The starting design was a 93-residue helical minibinder set against the bacterial nucleoid-associated protein D6743_14105.

Target sequence: MGMGDILKQAQKMQEKMQQVQDELGNLQVEGSAGGGMVTAVANGKQELLEVHIDKQVVDPEDIEMLEDLVVAAVNQALEKAQELANEEMGKVAGGMLGNLPGGLKIPGLNL

Starting binder: SNPYLDKVKQIANEIIEDTSDEPELVRIAKMIADLVEELIKHPEKAPEIVLQILTAIFLLQIKIMKLVPKSKLDVNVAKGKEQFSLMIQFIKS

Modelled complex:
Amino acid sequence: MGMGDILKQAQKMQEKMQQVQDELGNLQVEGSAGGGMVTAVANGKQELLEVHIDKQVVDPEDIEMLEDLVVAAVNQALEKAQELANEEMGKVAGGMLGNLPGGLKIPGLNL
Amino acid sequence: SNPYLDKVKQIANEIIEDTSDEPELVRIAKMIADLVEELIKHPEKAPEIVLQILTAIFLLQIKIMKLVPKSKLDVNVAKGKEQFSLMIQFIKS
Repeated sequence: MGMGDILKQAQKMQEKMQQVQDELGNLQVEGSAGGGMVTAVANGKQELLEVHIDKQVVDPEDIEMLEDLVVAAVNQALEKAQELANEEMGKVAGGMLGNLPGGLKIPGLNL
Repeated sequence: SNPYLDKVKQIANEIIEDTSDEPELVRIAKMIADLVEELIKHPEKAPEIVLQILTAIFLLQIKIMKLVPKSKLDVNVAKGKEQFSLMIQFIKS
């Protein structure tokens, strides 16, 4: 494989990585707490997008309960977002590394 | 000395410092630095070594997304992207 072919491969790798990161921003996950009374939506870039609160859990005399449910729902959404990103990046790695010349070895690295 | 390769190695060392609690990231970043040195010593092997460096940077970016907490994630993702871009600039030079 000559340097011109390596450049083309590198540009494909760079474009794919950028494409997947952009697609992660468009993929959404949901966390919930209180049996679904509070839900949170995040994207694959771990950005919080929405929080939905059922009025039944809104009690001015017990704001601490609401705060706890919101934290739980948000943390679950962010955990799922990280899992989604890991899965999507793993597919990119498998696809791109599988297209490399057979027998590519990097000393000390187990591919 | 080649300024693109020197910068790739510098960034590898920055990632090692930023991710010192993740042995897998440190190992890959050290490997990138070692491959850059091998490329400098053996320019006649450039196509093979450049491909190894690109593959290691690509894998490092994947592992950063998996292992680095959100507070450090954006900085280390940007460092990996910069390393990759510097290698493309090196190839074109």

Every structure and outcome here was predicted by a model, not measured in an experiment.

Binder helix 3 ran along a largely hydrophobic surface, with Phe58 among target Met13, Met17, Val92, Met96 and Leu97. Helix 4 lay against the target's N-terminal helix, helix 2 met its C-terminal loop, and binder Lys70, between helices 3 and 4, reached target Lys45 and Gln46. Each mutant was compared with the parent, meaning the best design up to that point.

The predicted interface of Leu35Val/Leu51Ile/Ile91Val was worse than the parent's. In helix 3, Ile51 kept target Leu104 but traded Pro101 for Met1 and Ile6, while neighbouring binder Gln52 lost its hydrogen bond to the target Lys105 backbone. Val35 lost a marginal contact and Val91 kept its partners. A looser hold on the target's C-terminal loop may have been the cost.

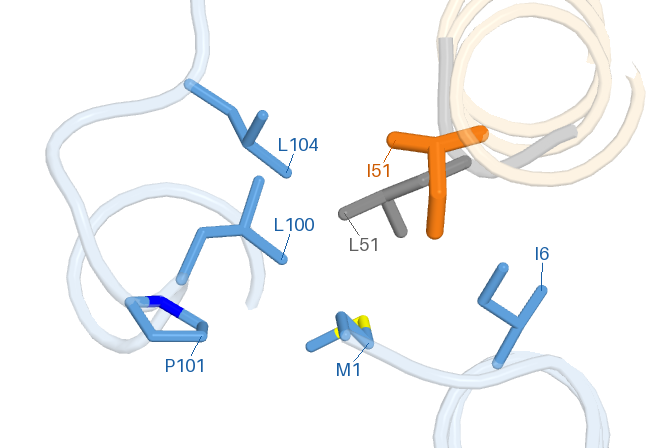
Leu51Ile, with the old side chain gray, the new one orange, and target residues including Met1, Ile6, Pro101 and Leu104 blue. These views use one predicted model apiece and draw its polar contacts as dashes; the text counts only contacts that most of the models share.

Modelled binding after Pro47Phe/Phe58Trp/Phe84Ile was worse than the parent's. Phe47 spread over the target's N-terminus, Trp58 exchanged target Leu97 for Lys16, and Ile84 shifted from target Ala10 to Met17. The larger indole may have fitted the methionine-rich pocket less well, though no replacement was isolated.

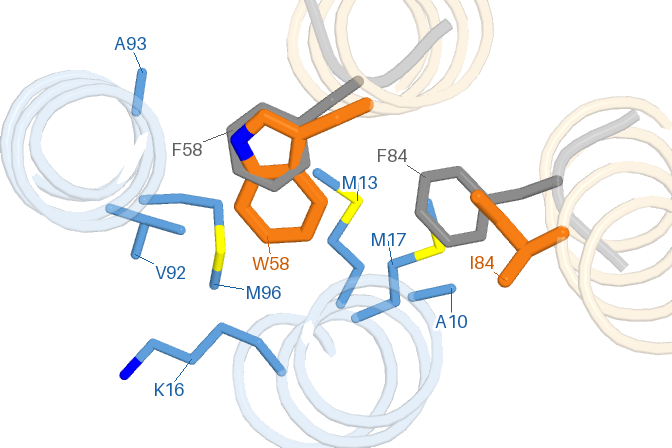
Phe58Trp and Phe84Ile with target Ala10, Met13, Lys16, Met17 and Met96.

Against the parent, Leu51Phe/Leu54Pro/Ile91Met was predicted to be about as good a binder. Phe51 kept target Pro101 and exchanged Leu104 for Ile6 and Leu100, while Met91 stayed on the target's N-terminal helix. Pro54 still touched target Ala10. Proline usually strains a helix, and the contacts did not explain why it was tolerated.

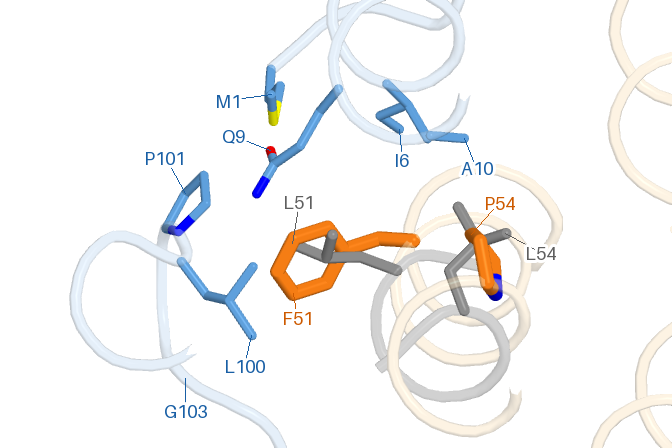
Leu51Phe and Leu54Pro with target Ile6, Ala10, Leu100 and Pro101.

Val50Phe/Thr55Phe, both in helix 3, weakened predicted binding. Phe50 firmed up a glancing contact with target Ile6, and Phe55 traded target Leu104 for Leu97. Binder Met31 meanwhile lost target Gly108 and Leu109, suggesting that the added bulk displaced the C-terminal loop.

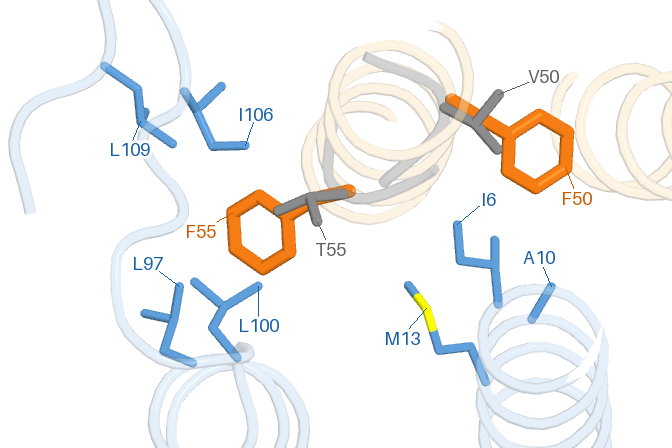
Val50Phe and Thr55Phe with target Ile6, Leu97, Leu100 and Ile106.

With Lys66Gln, computed affinity improved. Near the end of helix 3, the lysine had simply rested against target Asn86. Glutamine hydrogen-bonded to both the side chain and backbone of that residue and packed against target Met89. A neutral amide can both donate and accept hydrogen bonds, which probably suited this site. This mutant became the parent.

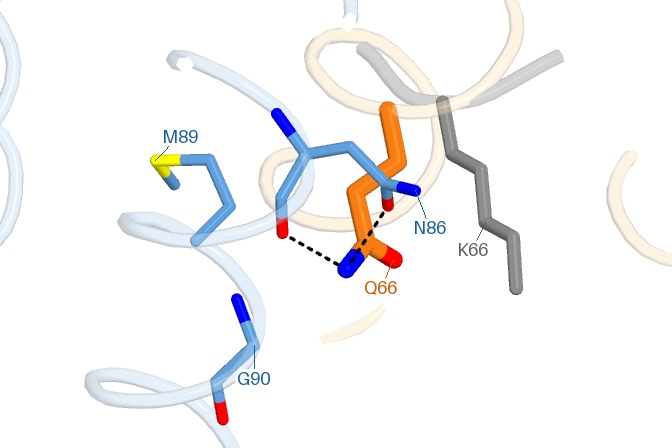
Lys66Gln with target Asn86, Met89 and Gly90.

The Phe58Ile/Gln66Asn/Lys81Tyr mutant showed far poorer predicted binding. Ile58 gained target Ala93 but lost Met13 and Val92. The shorter Asn66 gave up target Met89 and the bond to the Asn86 backbone, and Tyr81 replaced a hydrogen bond to target Gln21 with packing. An underfilled pocket and lost polar contacts could both have contributed.

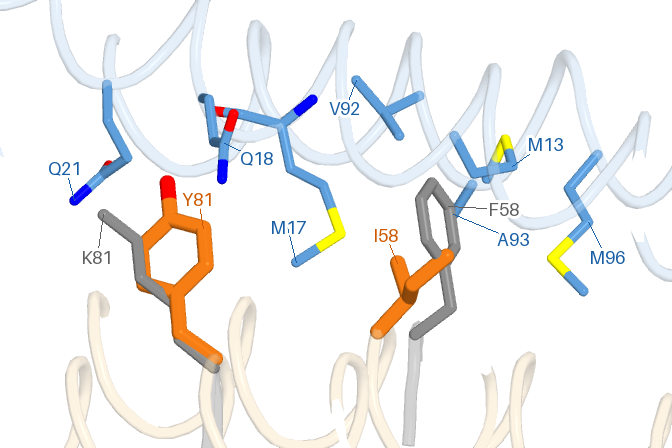
Phe58Ile and Lys81Tyr with target Met13, Met17, Gln21, Val92 and Met96.

For Leu54Arg/Thr55Val, the modelled interface was far worse than the parent's. Leu54 had touched target Ala10, and Thr55 target Leu100 and Ile106, but the mutant could not be placed reliably. A long, charged arginine facing a nonpolar surface was the likelier culprit, although that is only an inference.

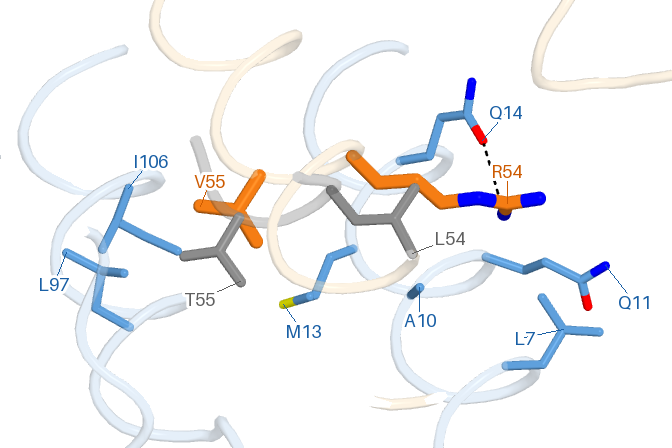
Leu54Arg and Thr55Val with target Ala10, Met13, Leu97 and Ile106.

Binding after Met31Arg/Phe58Glu/Lys70Thr was predicted to be far worse. No trustworthy arrangement of the complex emerged, so there were no new contacts to read. Phe58 had been surrounded by target methionines and Val92, where burying a carboxylate should be costly. The contacts of binder Met31 and Lys70 with the target's loops may also have suffered.

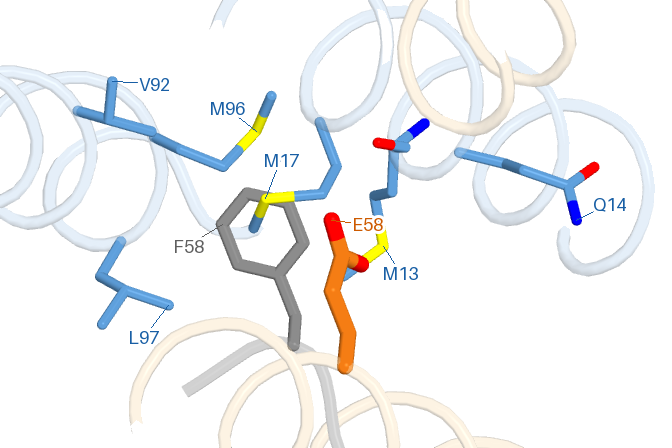
Phe58Glu, laid onto the earlier design's pose, with target Met13, Met17, Val92 and Met96.

Compared with the parent, Leu67Phe/Lys70Arg/Phe84Asp was expected to bind about equally well. Phe67 remained peripheral, and Arg70 bonded to the backbone of target Gln46 instead of Lys45. Asp84 gave up the ring's packing for a hydrogen bond to target Gln14, while binder Ser85 lost its own. An aromatic ring at binder position 84 thus appeared dispensable.

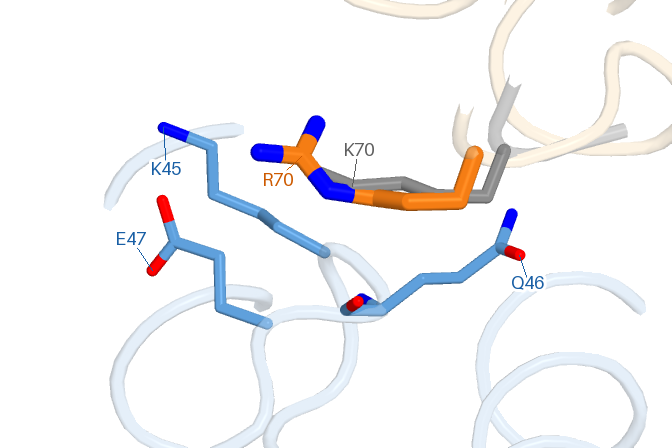
Lys70Arg with target Lys45, Gln46 and Glu47.

Met65Ile/Val68Leu strengthened binding in the model. Ile65 kept target Met89 and added Gln21. In the loop after helix 3, valine had only brushed target Gln46 and Gln82, whereas the Leu68 backbone hydrogen-bonded to both, and the binder's Lys70 backbone also engaged Gln46. These main-chain gains suggested a better-seated loop. Both replacements were carried forward.

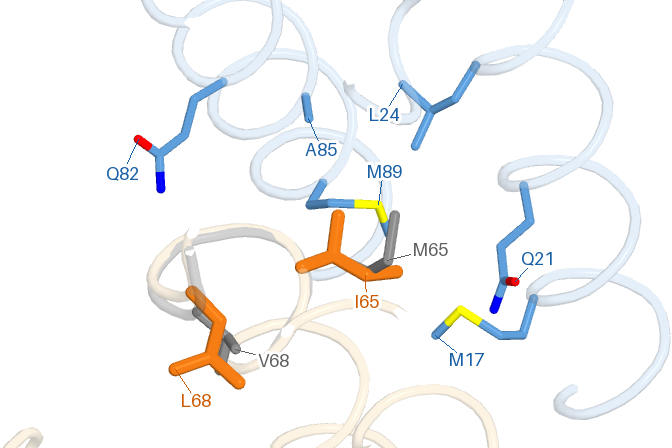
Met65Ile and Val68Leu with target Gln21, Gln82 and Met89.

With Arg27Pro/Ser85Asn, predicted affinity was essentially maintained. Pro27 in helix 2 only grazed the target's C-terminal loop, as arginine had. Asn85 preserved serine's hydrogen bond to target Gln14, so either small polar side chain seemed adequate.

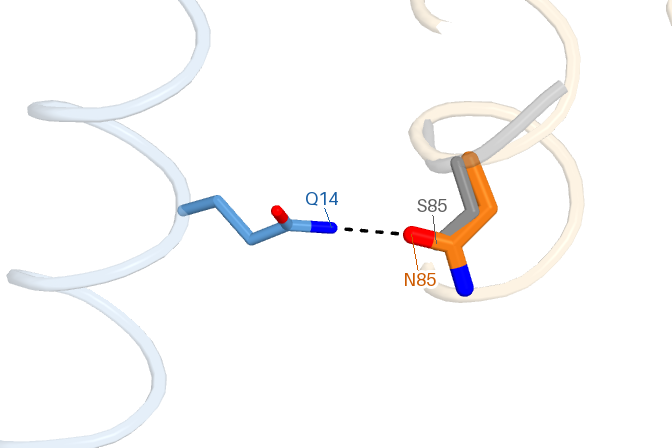
Ser85Asn with target Gln14.

The Leu68His mutant showed far poorer computed binding. Histidine made no lasting target contact, the backbone bonds to target Gln46 and Gln82 disappeared, and binder Lys70 lost its bond to target Lys45. Since this was a lone replacement, the side chain at 68 mattered, probably by setting how the loop presented its main chain.

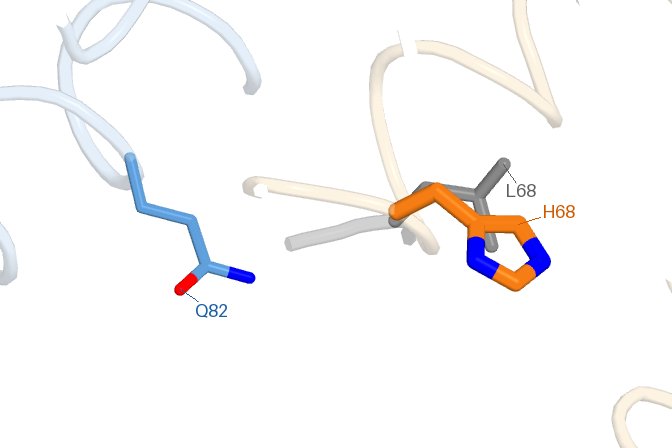
Leu68His with target Gln82.

The predicted interface of Met31Thr/Leu54Val/Phe84Met was better than the parent's. Thr31 retained only target Leu109, Val54 stayed on target Ala10, and Met84 retained only target Met13. Binder Arg27 and Ile28 now reached Leu109 too, although binder Leu59 lost it. Smaller side chains may have let the helices settle differently, but the contacts gave no clear explanation. All three passed into the new parent.

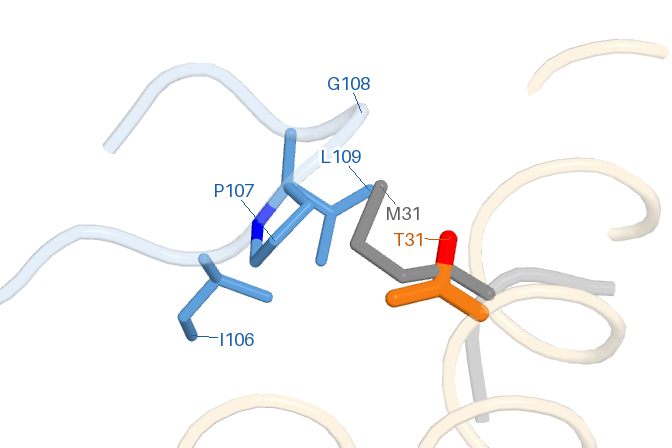
Met31Thr with target Ile106, Pro107, Gly108 and Leu109.

Modelled binding after Gln61Leu/Ile65Trp was on par with the parent's. Leu61 lay against target Met17 as glutamine had, while Trp65 extended beyond target Met89 to Gln21, Leu24 and Lys45. There was evidently room for a large ring beside this part of helix 3, but the extra packing brought the pair no net benefit.

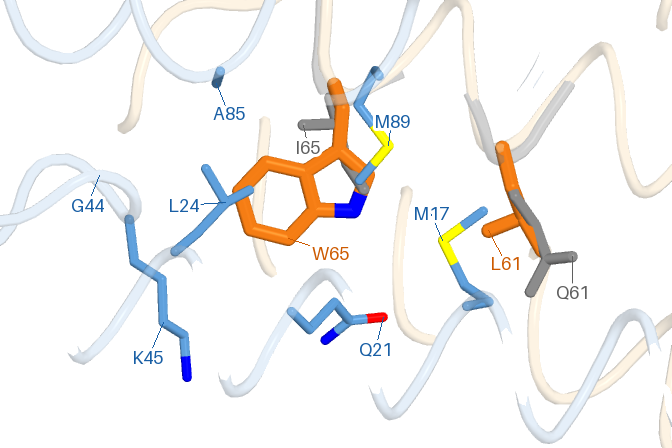
Gln61Leu and Ile65Trp with target Met17, Gln21, Leu24, Lys45 and Met89.

Relative to the parent, Gln61Phe/Gln66His was predicted to be the weaker binder. Phe61 kept target Met17 and added Val20. His66 still hydrogen-bonded to the target Asn86 side chain but lost its backbone and Met89, perhaps because a rigid imidazole could not reproduce glutamine's geometry.

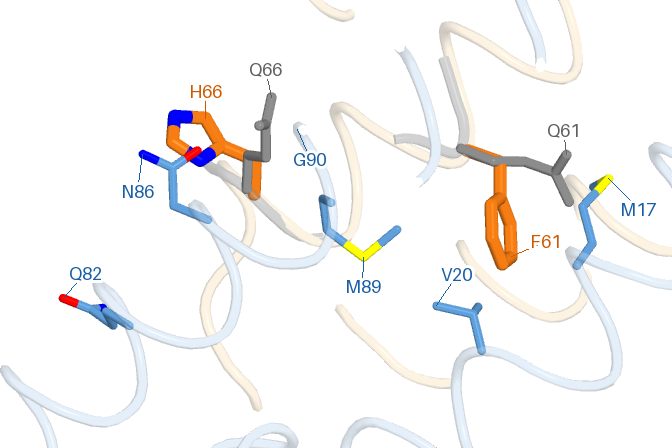
Gln61Phe and Gln66His with target Met17, Val20, Asn86 and Met89.

Arg27Leu/Lys81Ser/Met84Trp weakened computed binding. Leu27 kept target Leu109, and Ser81 lost lysine's faint contacts with target Gln18 and Gln21. Trp84 added target Ala10 and Gln14, bonding to the Ala10 backbone, but binder Ile88 lost target Gln11 and Gln14. The indole may have crowded its neighbour one turn along helix 4.

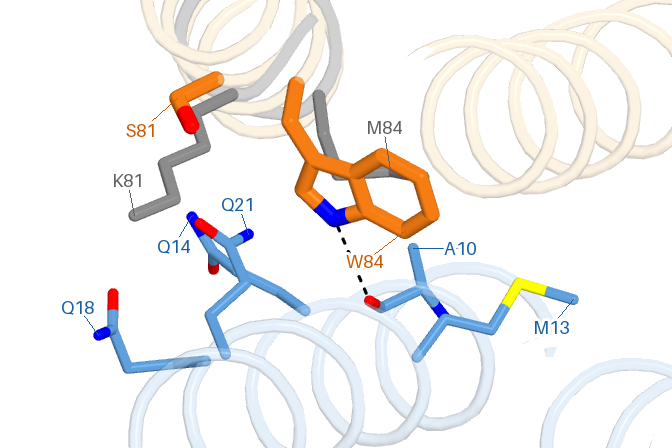
Lys81Ser and Met84Trp with target Ala10, Met13, Gln14, Gln18 and Gln21.

With Gln66Ile/Leu67His/Leu73Glu, expected affinity worsened. Ile66 gained a main-chain bond to target Gln82, but its nonpolar side chain could not hydrogen-bond to Asn86. His67 made no stable contact, and Glu73 largely withdrew from target Gln46. The backbones of binder Leu68 and Lys70 also released Gln46, consistent with an unseated loop.

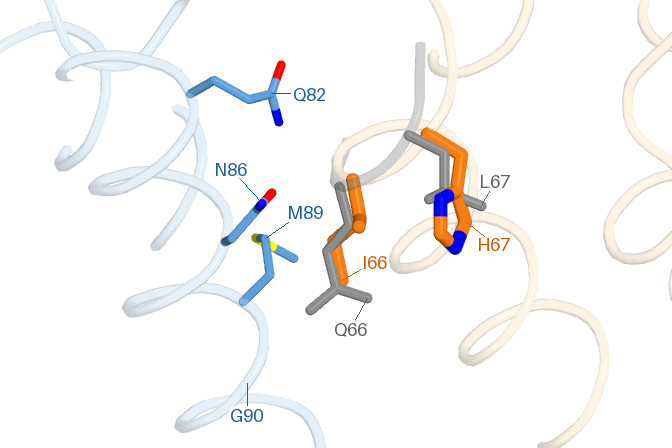
Gln66Ile and Leu67His with target Gln82, Asn86 and Met89.

The Arg27His/Gln61Asp/Lys92Glu mutant showed roughly unchanged predicted binding. His27 traded target Leu109 for a hydrogen bond to the Gly108 backbone. Asp61 and Glu92 kept their contacts with target Met17 and Leu7, respectively, so these binder positions seemed to tolerate negative charge.

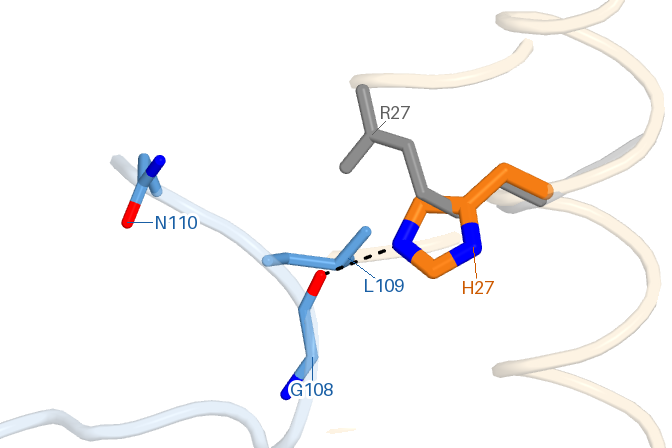
Arg27His with target Gly108, Leu109 and Asn110.

For Thr31Lys/Thr55Val, the computed interface was about equal to the parent's. Lys31 kept target Leu109, added Ile106 and bonded to the Pro107 backbone. Val55, similar in shape to threonine, kept its partners and added target Leu111. Losing the bond from binder Gln52 to target Lys105 may have offset these gains. The tolerance of Val55 also pointed toward arginine as the trouble in Leu54Arg/Thr55Val.

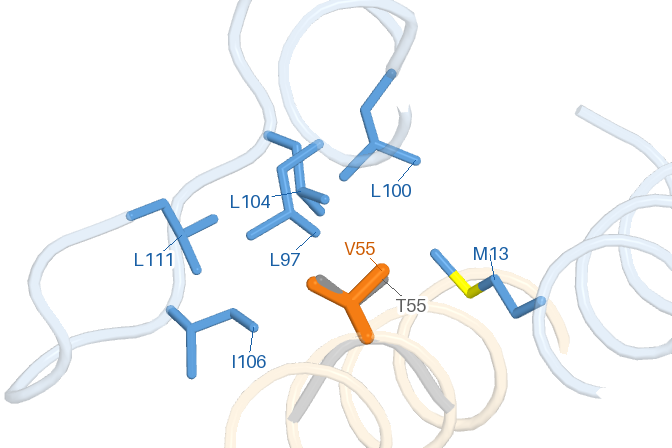
Thr55Val with target Leu100, Leu104, Ile106 and Leu111.

The best design overall carried Met31Thr/Leu54Val/Met65Ile/Lys66Gln/Val68Leu/Phe84Met. It was predicted to bind far better than the start, with a confidently modelled interface.

Final binder: SNPYLDKVKQIANEIIEDTSDEPELVRIAKTIADLVEELIKHPEKAPEIVLQIVTAIFLLQIKIIQLLPKSKLDVNVAKGKEQMSLMIQFIKS

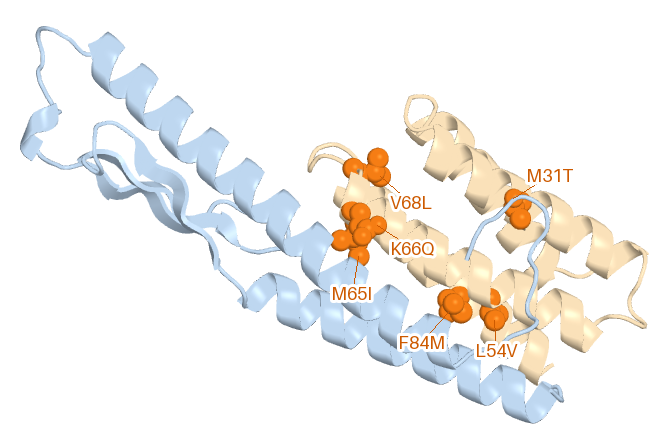
The final complex, with the target pale blue, the binder pale orange and side chains that differ from the start as orange spheres.

The predictions favored a mostly nonpolar face on helix 3, with hydrogen bonds securing its end and the following loop. Binder Phe58 filled the pocket formed by target Met13, Met17, Val92 and Met96, and every mutant that replaced it fared worse, though always alongside other changes. Nearby, the preferred designs had a modest aliphatic residue at binder position 54 against target Ala10, and compact threonine or valine at 55 against the C-terminal loop. The clearest evidence, from single replacements, favored glutamine at binder position 66 for its bonds to target Asn86, and leucine over histidine at 68, where the loop backbone met target Gln46. Binder Thr31, Val54, Ile65 and Met84 earned their places only in combinations.

The predictions argued against histidine at binder position 68 and, less directly, against charge at 54 or 58, paired aromatics at 50 and 55, and giving up Gln66. Binder positions 27, 61, 65, 85 and 92 accepted different chemistry, but extra bulk or extra contacts alone were no guarantee of better predicted binding.